The target is a thioredoxin family protein from Nitrospira sp.

Target sequence: MRRVDFYVHSGCLSEKSILSLAVEVLKLDPTWTVTVHQLAEPDIERQGFAVLPAIVINGRTVATGVPNKEWLLRKMGEWTQLNQ

Starting antibody Fv, numbered sequentially along each chain (H: marks heavy, L: light, and target residues have no prefix): VH: QVQLQQSDAELVKPGASVKISCKASGYTFTDYEMHWAKQKPEQGLEWIGYINPEDGETKYNEKFKGKATLTADKSSSTAYMQLNSLTSEDSAVYFCKRHSGSHWGQGTTLTVSS VL: DIQMTQSPASLSVSVGETVTITCRASENIHGFVAWYQQKQGKSPQLLVYAADFLADGVPSRFSGSGSGTQYSLKINSLQSEDFGSYYCQHILNFPYTFGGGTRLEIK

Predicted complex (target, then binder):
């Protein structure tokens, strides 16, 4: 699926930076499904994330923390080329 | 070109069920979420939920849990919404929509009348 | 759930006027807002996504703006084909709630 998921701990210091990155990704390529997951503590434990924030492209974690926007767009472009 | 073709209008009695179809063409069906919305006359739009056609994952607006069931058939590139236990409150136009890129079907009018 | 309060509910204006429609979210939605136009008897069509990006083919007299909880759609120099209904929708998290709509009518 042409999908990028952003997982963030709700109320965490990185939340605004991740949400800003996610909306910028949506602006630059609206053909991608951009989904944000604002997780509370019970959800974090249930989902098994070791480190947040996490960015997942098509089921695979490609970054933890807040990556550079251009780097993330390149990773999404790599998926597009591999799935043509 | 992305196209979503919905099934024809339905006139049904209270208590019945209906199944509305949404046939997709012009793109890879399993690569994109399909969303559904309800529009009552003069009452605006309500988001119902979505389905991931690749694996069948669904999410529903709590208001529509138990009312709507979303499915997809990969082989025919068709998404479906079943509505159960119909009442006059279910009379509306129902839309399918490919979420990314925002492509809408033409709508399916449901009239529930005794 | 995030509520979207849209105003005004209806508006009578003349061709050539400038119109502003607003949506207030019950919480910060970080620019995850879309705006749609729906002409009578038709499906909605995307005008603006991510708060301020115009969809392909949308005339430049349309613009989106806002941040945080406050977002606006502006139509400069209204044309006769612009009459109809307008909706905002947040797409931050589920459920993806719509605003109540604005009916734009000719005066």
């Amino acid at each position: 699926m042409r999908r990028v998921d952003f997982y963030v701990h709700s109320g965490c210091l990185s939340e605004k930076s991740i949400l800003s990155l996610a909306v910028e990704v949506l602006k630059l390529d609206p053909t991608w499904t951009v989904t944000v997951h604002q997780l509370a503590e019970p959800d974090i434990e249930r989902q098994g994330f070791a480190v947040l924030p996490a960015i997942v492209i098509n089921g695979r974690t490609v970054a933890t923390g807040v990556p550079n926007k251009e780097w993330l767009l390149r990773k999404m472009g790599e998926w597009t080329q591999l799935n043509q | 070109q992305v196209q979503l073709q919905q099934s024809d209008a339905e006139l049904v009695k209270p208590g019945a069920s209906v199944k509305i179809s949404c046939k997709a063409s012009g793109y890879t069906f399993t690569d994109y979420e399909m969303h559904w919305a309800k529009q009552k006359p003069e009452q605006g739009l309500e988001w119902i939920g979505y389905i991931n056609p690749e694996d069948g994952e669904t999410k529903y607006n709590e208001k529509f849990k138990g009312k709507a069931t979303l499915t997809a058939d990969k082989s025919s590139s068709t998404a479906y919404m079943q509505l159960n236990s119909l009442t006059s409150e279910d009379s509306a136009v129902y839309f399918c929509k490919r979420h990314s890129g925002s492509h809408w079907g033409q709508g399916t009018t449901l009239t529930v009348s005794s | 759930d995030i509520q979207m309060t849209q105003s005004p509910a209806s508006l009578s204006v003349s061709v050539g006027e400038t119109v502003t429609i607003t949506c207030r979210a019950s919480e910060n939605i970080h620019g995850f807002v879309a705006w749609y136009q729906q002409k009578q008897g038709k499906s909605p069509q995307l005008l603006v996504y991510a708060a301020d990006f115009l969809a392909d083919g949308v005339p430049s007299r349309f613009s989106g703006s806002g941040s945080g909880t406050q977002y606006s759609l502006k139509i400069n120099s209204l044309q006769s084909e612009d009459f109809g209904s307008y909706y905002c929708q947040h797409i931050l998290n589920f459920p993806y709630t719509f605003g109540g709509g604005t009916r734009l009518e000719i005066k």

All structures and outcomes here are computed predictions, not laboratory measurements.

## Trial 1

Only variants predicted to improve binding are worth keeping. Does L:p.Gly31Ile/L:p.Asn93Thr qualify?

Result: It doesn't; predicted binding goes down. In CDR-L1, L:Gly31 only grazes Val23, whereas isoleucine rests against Val23 and Lys27. In CDR-L3, threonine trades L:Asn93's hydrogen bond to Gln38 for one to the Val36 backbone. L:Phe94 and L:Tyr96 gain contacts, but L:Tyr49 loses Lys27 and H:Glu57 loses its salt bridge to Arg3. Neither change can be blamed alone, and the starting design remains the reference.

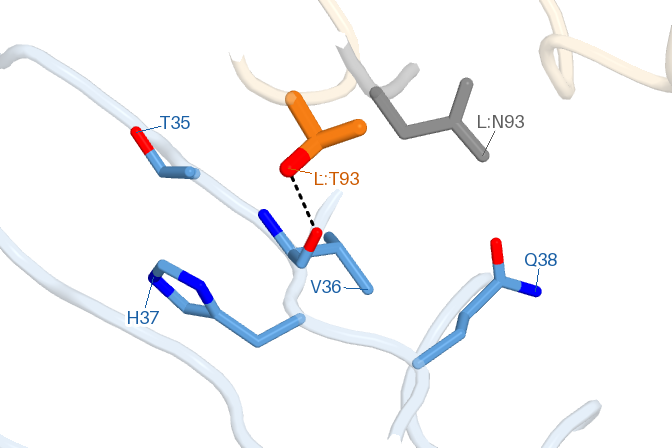
L:p.Asn93Thr beside Val36 and Gln38, with the old side chain gray, the new one orange and target residues blue. These views use one predicted model apiece and draw its polar contacts as dashes; the text follows the consensus of the predictions, so the two can differ.

## Trial 2

Would H:p.Glu33Leu hurt how this binder sticks to the target?

Result: No, likely no real effect is predicted. Leucine keeps this CDR-H1 position against Met1 and Thr33 but cannot form glutamate's salt bridge with Arg3. H:His99 gains contact with Thr33, while H:Tyr32 loses Arg2 and H:Gly101 its backbone bond to Pro30. The salt bridge seems dispensable here, but the change is not kept.

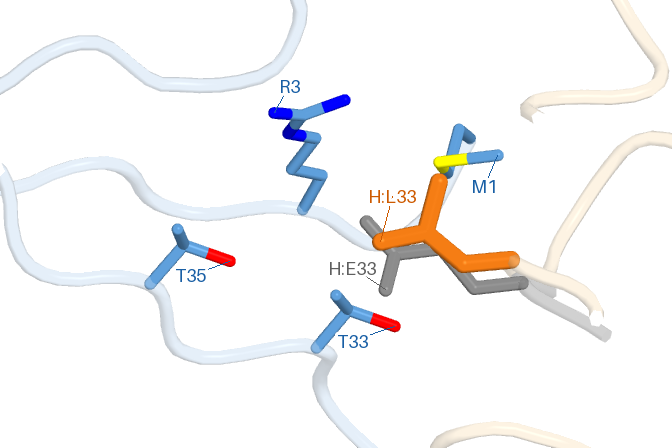
H:p.Glu33Leu with Met1, Arg3 and Thr33.

## Trial 3

How does predicted binding shift, if at all, with L:p.Asp52Arg?

Result: It shifts sharply downward. L:Asp52, in CDR-L2, forms a salt bridge with Lys27. Arginine removes that pairing and would bring like charges together, which may be why the variant cannot be placed reliably on the target. The reference stands.

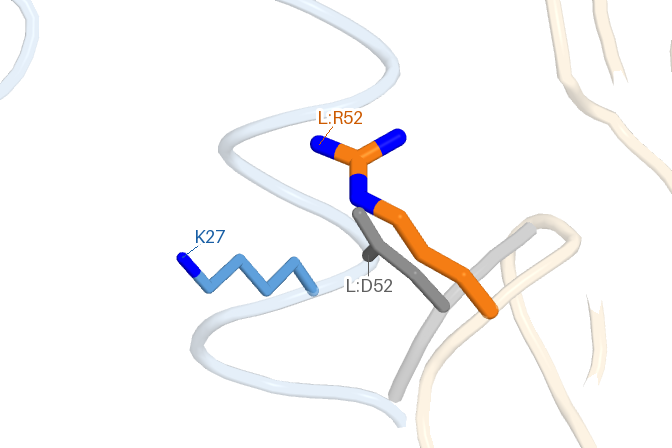
L:p.Asp52Arg near Lys27.

## Trial 4

Does L:p.Gly31Asn/L:p.Phe32Asn qualify as a predicted improvement?

Result: It doesn't; predicted binding drops steeply. L:Phe32 covers Ala22, Val23 and Val36, a nonpolar patch spanning helix and strand, while L:Gly31 hardly reaches Val23. The variant has no dependable binding position. Replacing the ring with a small polar amide is a plausible cause, though the changes are not separated. Both are dropped.

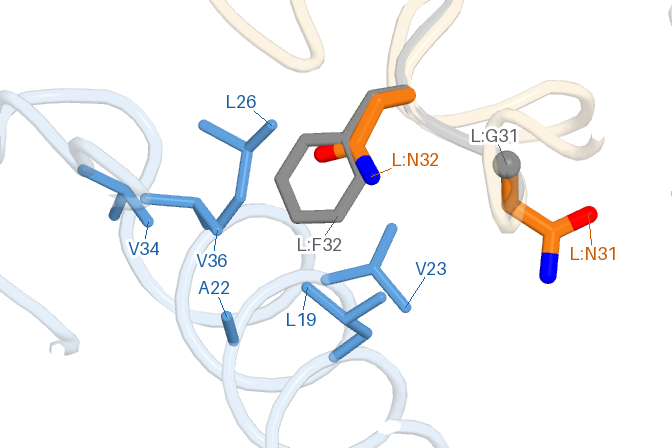
L:p.Gly31Asn/L:p.Phe32Asn laid onto the earlier design's pose, near Ala22, Val23 and Val36.

## Trial 5

Would H:p.Asn52His/L:p.Leu92Asn hurt binding?

Result: Yes, it is predicted to hurt badly. In the reference, H:Asn52 of CDR-H2 touches Met1 and L:Leu92 of CDR-L3 lies against Val36. The variant's placement is uncertain, so its contacts cannot be read. Asparagine is a poor partner for valine's hydrocarbon surface, but the bulkier histidine could also contribute. Neither is kept.

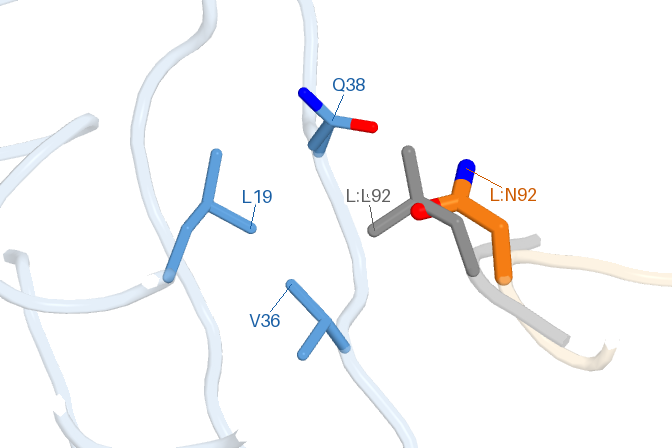
L:p.Leu92Asn with Leu19, Val36 and Gln38.

## Trial 6

Which way, if any, does H:p.Ser100Arg move predicted binding?

Result: It moves far downward. H:Ser100, in CDR-H3, nestles against Thr31 and Trp32 and hydrogen-bonds to the Thr31 backbone. Arginine reaches instead to the backbones of Leu26 and Pro30. H:Gly101 loses its bond to Pro30, H:Tyr32 loses Arg2, and H:Asp31 swaps its backbone bond with Arg2 for a salt bridge. The long side chain seems to disturb a close fit, so serine stays.

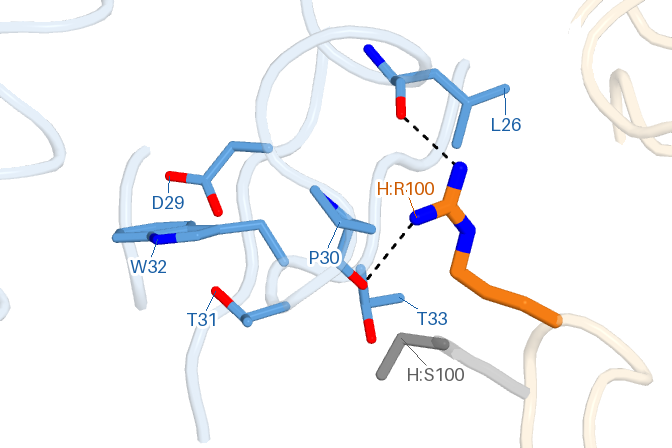
H:p.Ser100Arg among Leu26, Pro30, Thr31 and Trp32.

## Trial 7

If only predicted gains count, does L:p.Asp52Tyr qualify?

Result: It doesn't; predicted binding falls a long way. The salt bridge with Lys27 is again removed, and again no trustworthy pose emerges. Tyrosine is neutral, so repulsion cannot explain both substitutions here. Loss of the acid, added bulk, or both would fit. Aspartate stays.

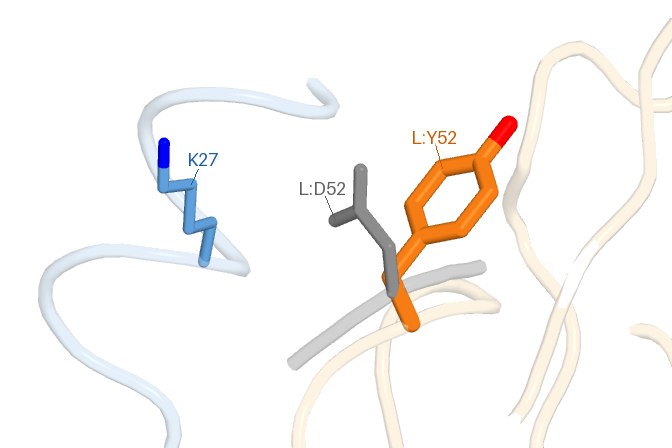
L:p.Asp52Tyr near Lys27.

## Trial 8

Would H:p.Asp31Thr weaken the binder's hold?

Result: Yes, it is predicted to hurt. This CDR-H1 residue bonds backbone to backbone with Arg2, and threonine preserves that bond. The only contact lost is elsewhere, between H:Glu57 and Arg3. Aspartate's negative charge may suit the target's basic N-terminal stretch, but the contacts do not establish this. The reference stands.

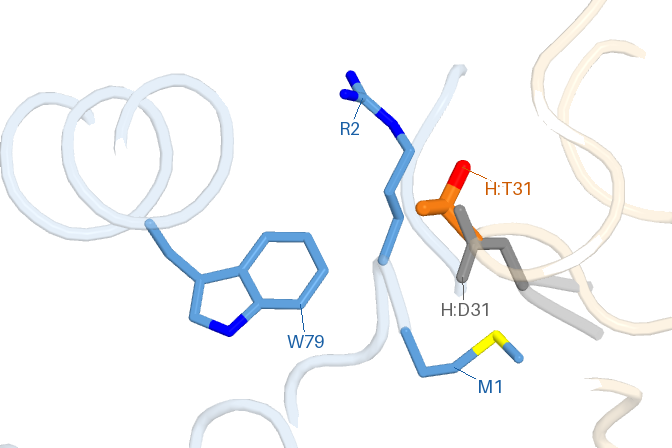
H:p.Asp31Thr beside Met1 and Arg2.

## Trial 9

How, if at all, does predicted binding respond to L:p.Ala50Gln?

Result: It shifts strongly downward. L:Ala50, in CDR-L2, sits against Leu26 and Lys27 on the target's helix. With glutamine, the complex cannot be modelled with confidence. A space that suits a methyl group probably has no room for a longer, polar side chain. Alanine stays.

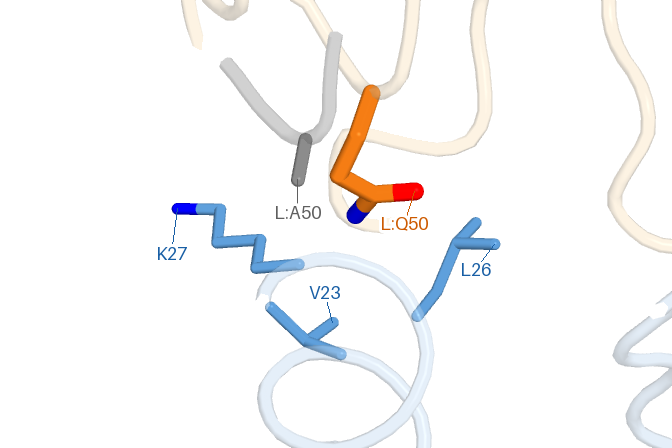
L:p.Ala50Gln facing Val23, Leu26 and Lys27.

## Trial 10

Does L:p.Tyr96Leu make the cut as a predicted gain?

Result: It does; predicted binding goes up. L:Tyr96, in CDR-L3, just brushes Val34, and leucine makes no lasting target contact. L:Phe53 also loses contact with Lys27, so the contacts do not explain the gain. Perhaps the smaller side chain lets the loop settle better. This variant becomes the reference.

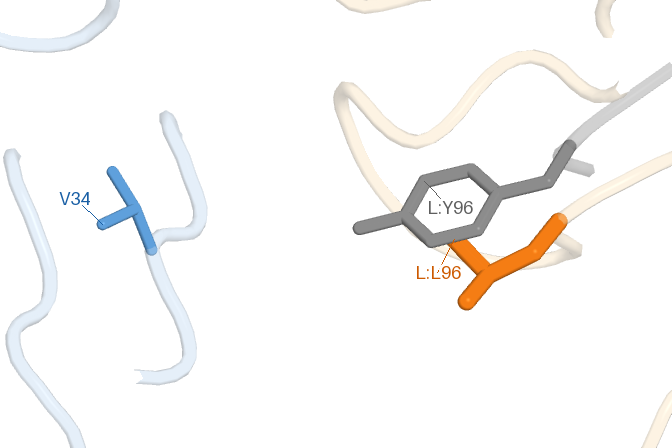
L:p.Tyr96Leu near Val34.

## Trial 11

Would L:p.Phe94Pro hurt binding?

Result: Yes, it is predicted to hurt a great deal. L:Phe94 only skims Arg3 and Thr35, and proline has no consistent target contact. Its CDR-L3 neighbors suffer, though: L:Leu92 loses the backbone bond it makes to Val36 in the reference, and L:Asn93 loses Thr35. Proline's constrained backbone probably bends the loop away from the target strand. Phenylalanine stays.

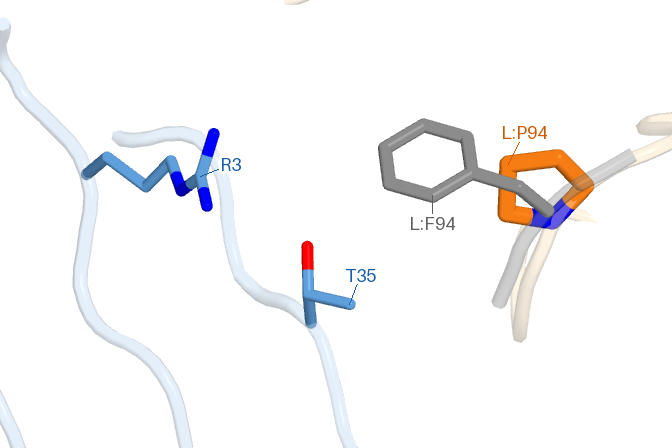
L:p.Phe94Pro with Arg3 and Thr35.

## Trial 12

What shift, if any, is predicted for L:p.Phe32His/L:p.Asn93Gln?

Result: A large downward one. In the reference, L:Phe32 spans Ala22, Val23, Leu26, Val34 and Val36, while L:Asn93 touches Thr35 and bonds to the Val36 backbone. The variant finds no reliable pose. As in trial 4, a more polar residue may suit that greasy patch poorly, but the longer glutamine could also be responsible. Both changes are dropped.

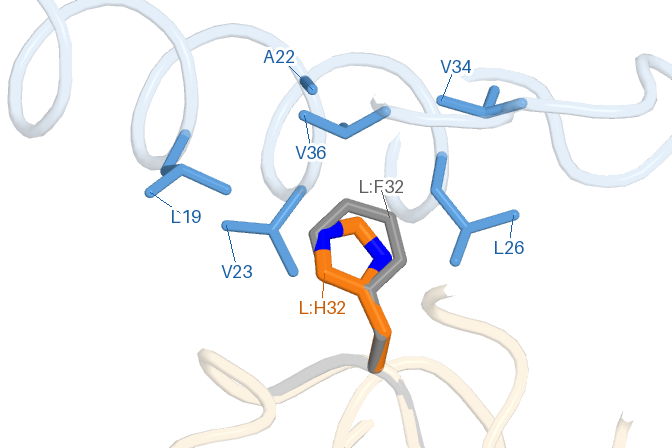
L:p.Phe32His laid onto the earlier design's pose, near Ala22, Val23, Leu26, Val34 and Val36.

## Trial 13

Does H:p.Tyr32Trp/H:p.Glu33Asp qualify as a predicted improvement?

Result: It doesn't; predicted binding falls sharply. In CDR-H1, tryptophan lies against Arg2 and Thr31 without tyrosine's hydrogen bond to Arg2, while aspartate keeps the Met1 contact and Arg3 salt bridge. L:Phe94 gains Thr35, but H:Ser100 loses Trp32, H:Gly101 loses Pro30 and L:Phe32 loses Val34. A larger ring or a shorter acid might shift the binder's seating. The reference stands.

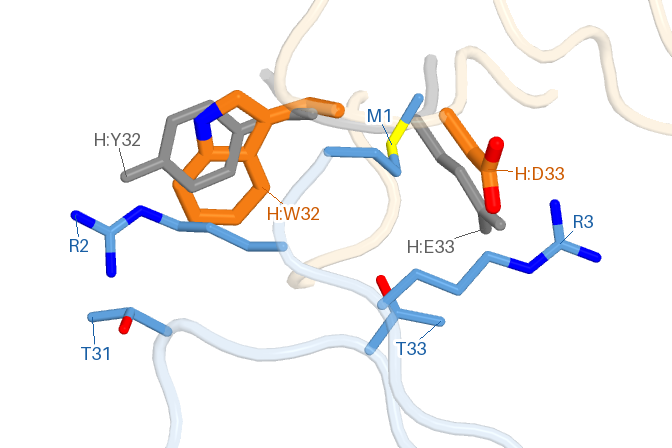
H:p.Tyr32Trp/H:p.Glu33Asp with Met1, Arg2, Arg3 and Thr31.

## Trial 14

Would H:p.Tyr32His hurt the interaction?

Result: No, it is predicted to help. Histidine still rests against Arg2 but gives up tyrosine's hydrogen bond, and nothing else changes. The contacts offer no clear reason, though a compact ring may fit more easily. The result also suggests that losing this bond does not by itself explain trial 13. This variant is the new reference.

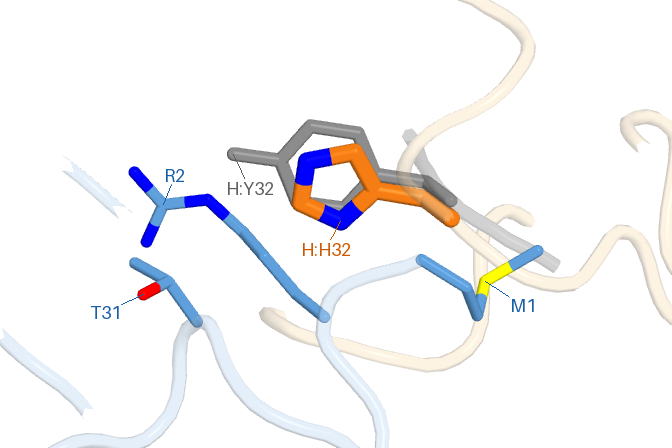
H:p.Tyr32His beside Arg2 and Thr31.

## Trial 15

How does predicted binding shift, if at all, with H:p.Pro53Thr/L:p.Phe53Lys?

Result: It shifts upward. In CDR-H2, threonine grazes Met1 as proline does. In CDR-L2, lysine takes phenylalanine's place against Lys27 despite the like charge, perhaps through its hydrocarbon stem. H:Glu33 gains Thr33 and L:Phe94 gains Arg3. H:Glu57 loses its Arg3 salt bridge, which therefore seems inessential. Neither change can be credited alone, and both enter the reference.

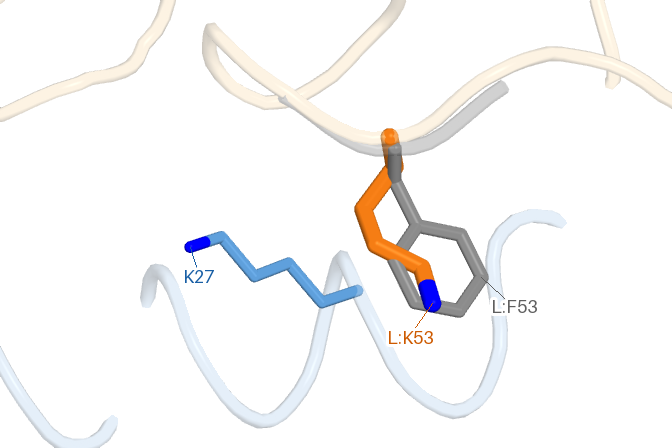
L:p.Phe53Lys beside Lys27.

## Trial 16

Does L:p.Leu92Thr earn a place as a predicted gain?

Result: It doesn't; predicted binding goes far down. L:Leu92 both presses against Val36 and bonds to its backbone, whereas threonine scarcely reaches it. H:Glu54 gains contact with Met1 and H:Glu57 regains Arg3, but contacts with Arg2, Trp32 and Thr33 disappear. Together with trial 5, this suggests the position needs a sizeable nonpolar side chain. Leucine stays.

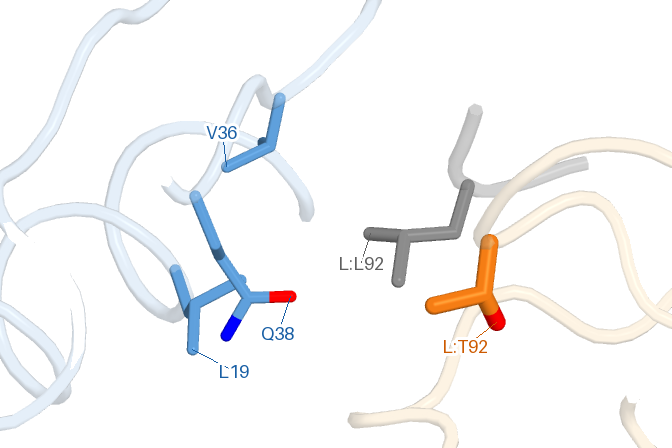
L:p.Leu92Thr with Leu19, Val36 and Gln38.

## Trial 17

Would H:p.Glu33Met/L:p.Tyr49Asp hurt binding?

Result: Yes, it is predicted to hurt severely. Methionine touches Met1, Arg3 and Thr33 but forms no salt bridge. The framework residue L:Tyr49 covers Leu26, Lys27 and Pro30 and bonds to the Lys27 backbone, while aspartate only brushes Leu26. H:Glu57 and L:Lys53 gain polar contacts, but heavy-chain contacts with Arg2, Pro30 and Trp32 go. Since leucine is tolerated at H:33 in trial 2, losing the tyrosine is the likelier cause, though it is not isolated. Neither change is kept.

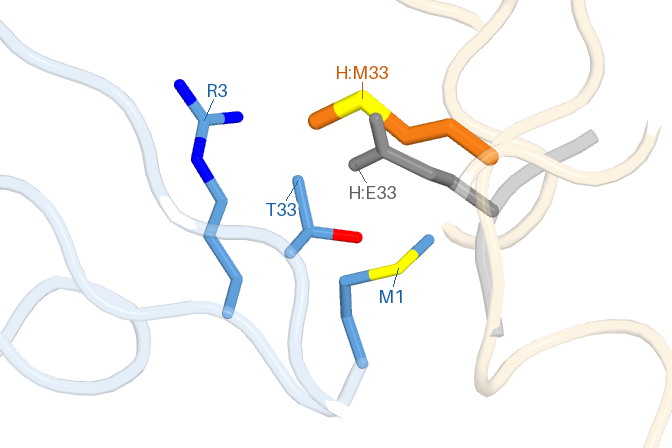
H:p.Glu33Met with Met1, Arg3 and Thr33.

## The final design

The best design is the reference from trial 15, carrying H:p.Tyr32His/H:p.Pro53Thr/L:p.Tyr96Leu/L:p.Phe53Lys. Its modelled interface is confident, and its predicted binding is far better than the starting design's.

Final sequence: VH: QVQLQQSDAELVKPGASVKISCKASGYTFTDHEMHWAKQKPEQGLEWIGYINTEDGETKYNEKFKGKATLTADKSSSTAYMQLNSLTSEDSAVYFCKRHSGSHWGQGTTLTVSS VL: DIQMTQSPASLSVSVGETVTITCRASENIHGFVAWYQQKQGKSPQLLVYAADKLADGVPSRFSGSGSGTQYSLKINSLQSEDFGSYYCQHILNFPLTFGGGTRLEIK

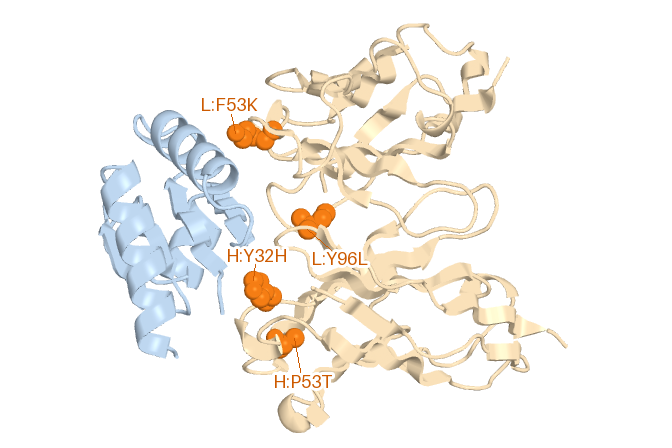
The final complex, with the target pale blue, the binder pale orange and side chains that differ from the start as orange spheres.

## What this target wants

The predictions favor nonpolar cover for the patch formed by Ala22, Val23, Leu26, Val34 and Val36, supplied by L:Phe32 and L:Leu92. Around Lys27, they favor a short acid at L:52, a small residue at L:50 and probably an aromatic at L:49. CDR-L3 should keep its hydrogen bonds to the Val36 backbone.

On the heavy chain, they favor small H:Ser100 and H:Gly101 against the loop from Pro30 to Trp32, with H:Asp31 and a compact ring at H:32 beside Arg2. Salt bridges to Arg3 appear less important than the one to Lys27.

The predicted gains come from changes at lightly engaged positions, including leucine at L:96 and the pairing of H:Thr53 with L:Lys53. The predictions argue against bulk at L:50, L:52 or H:100, polar replacements over the nonpolar patch, and proline at L:94.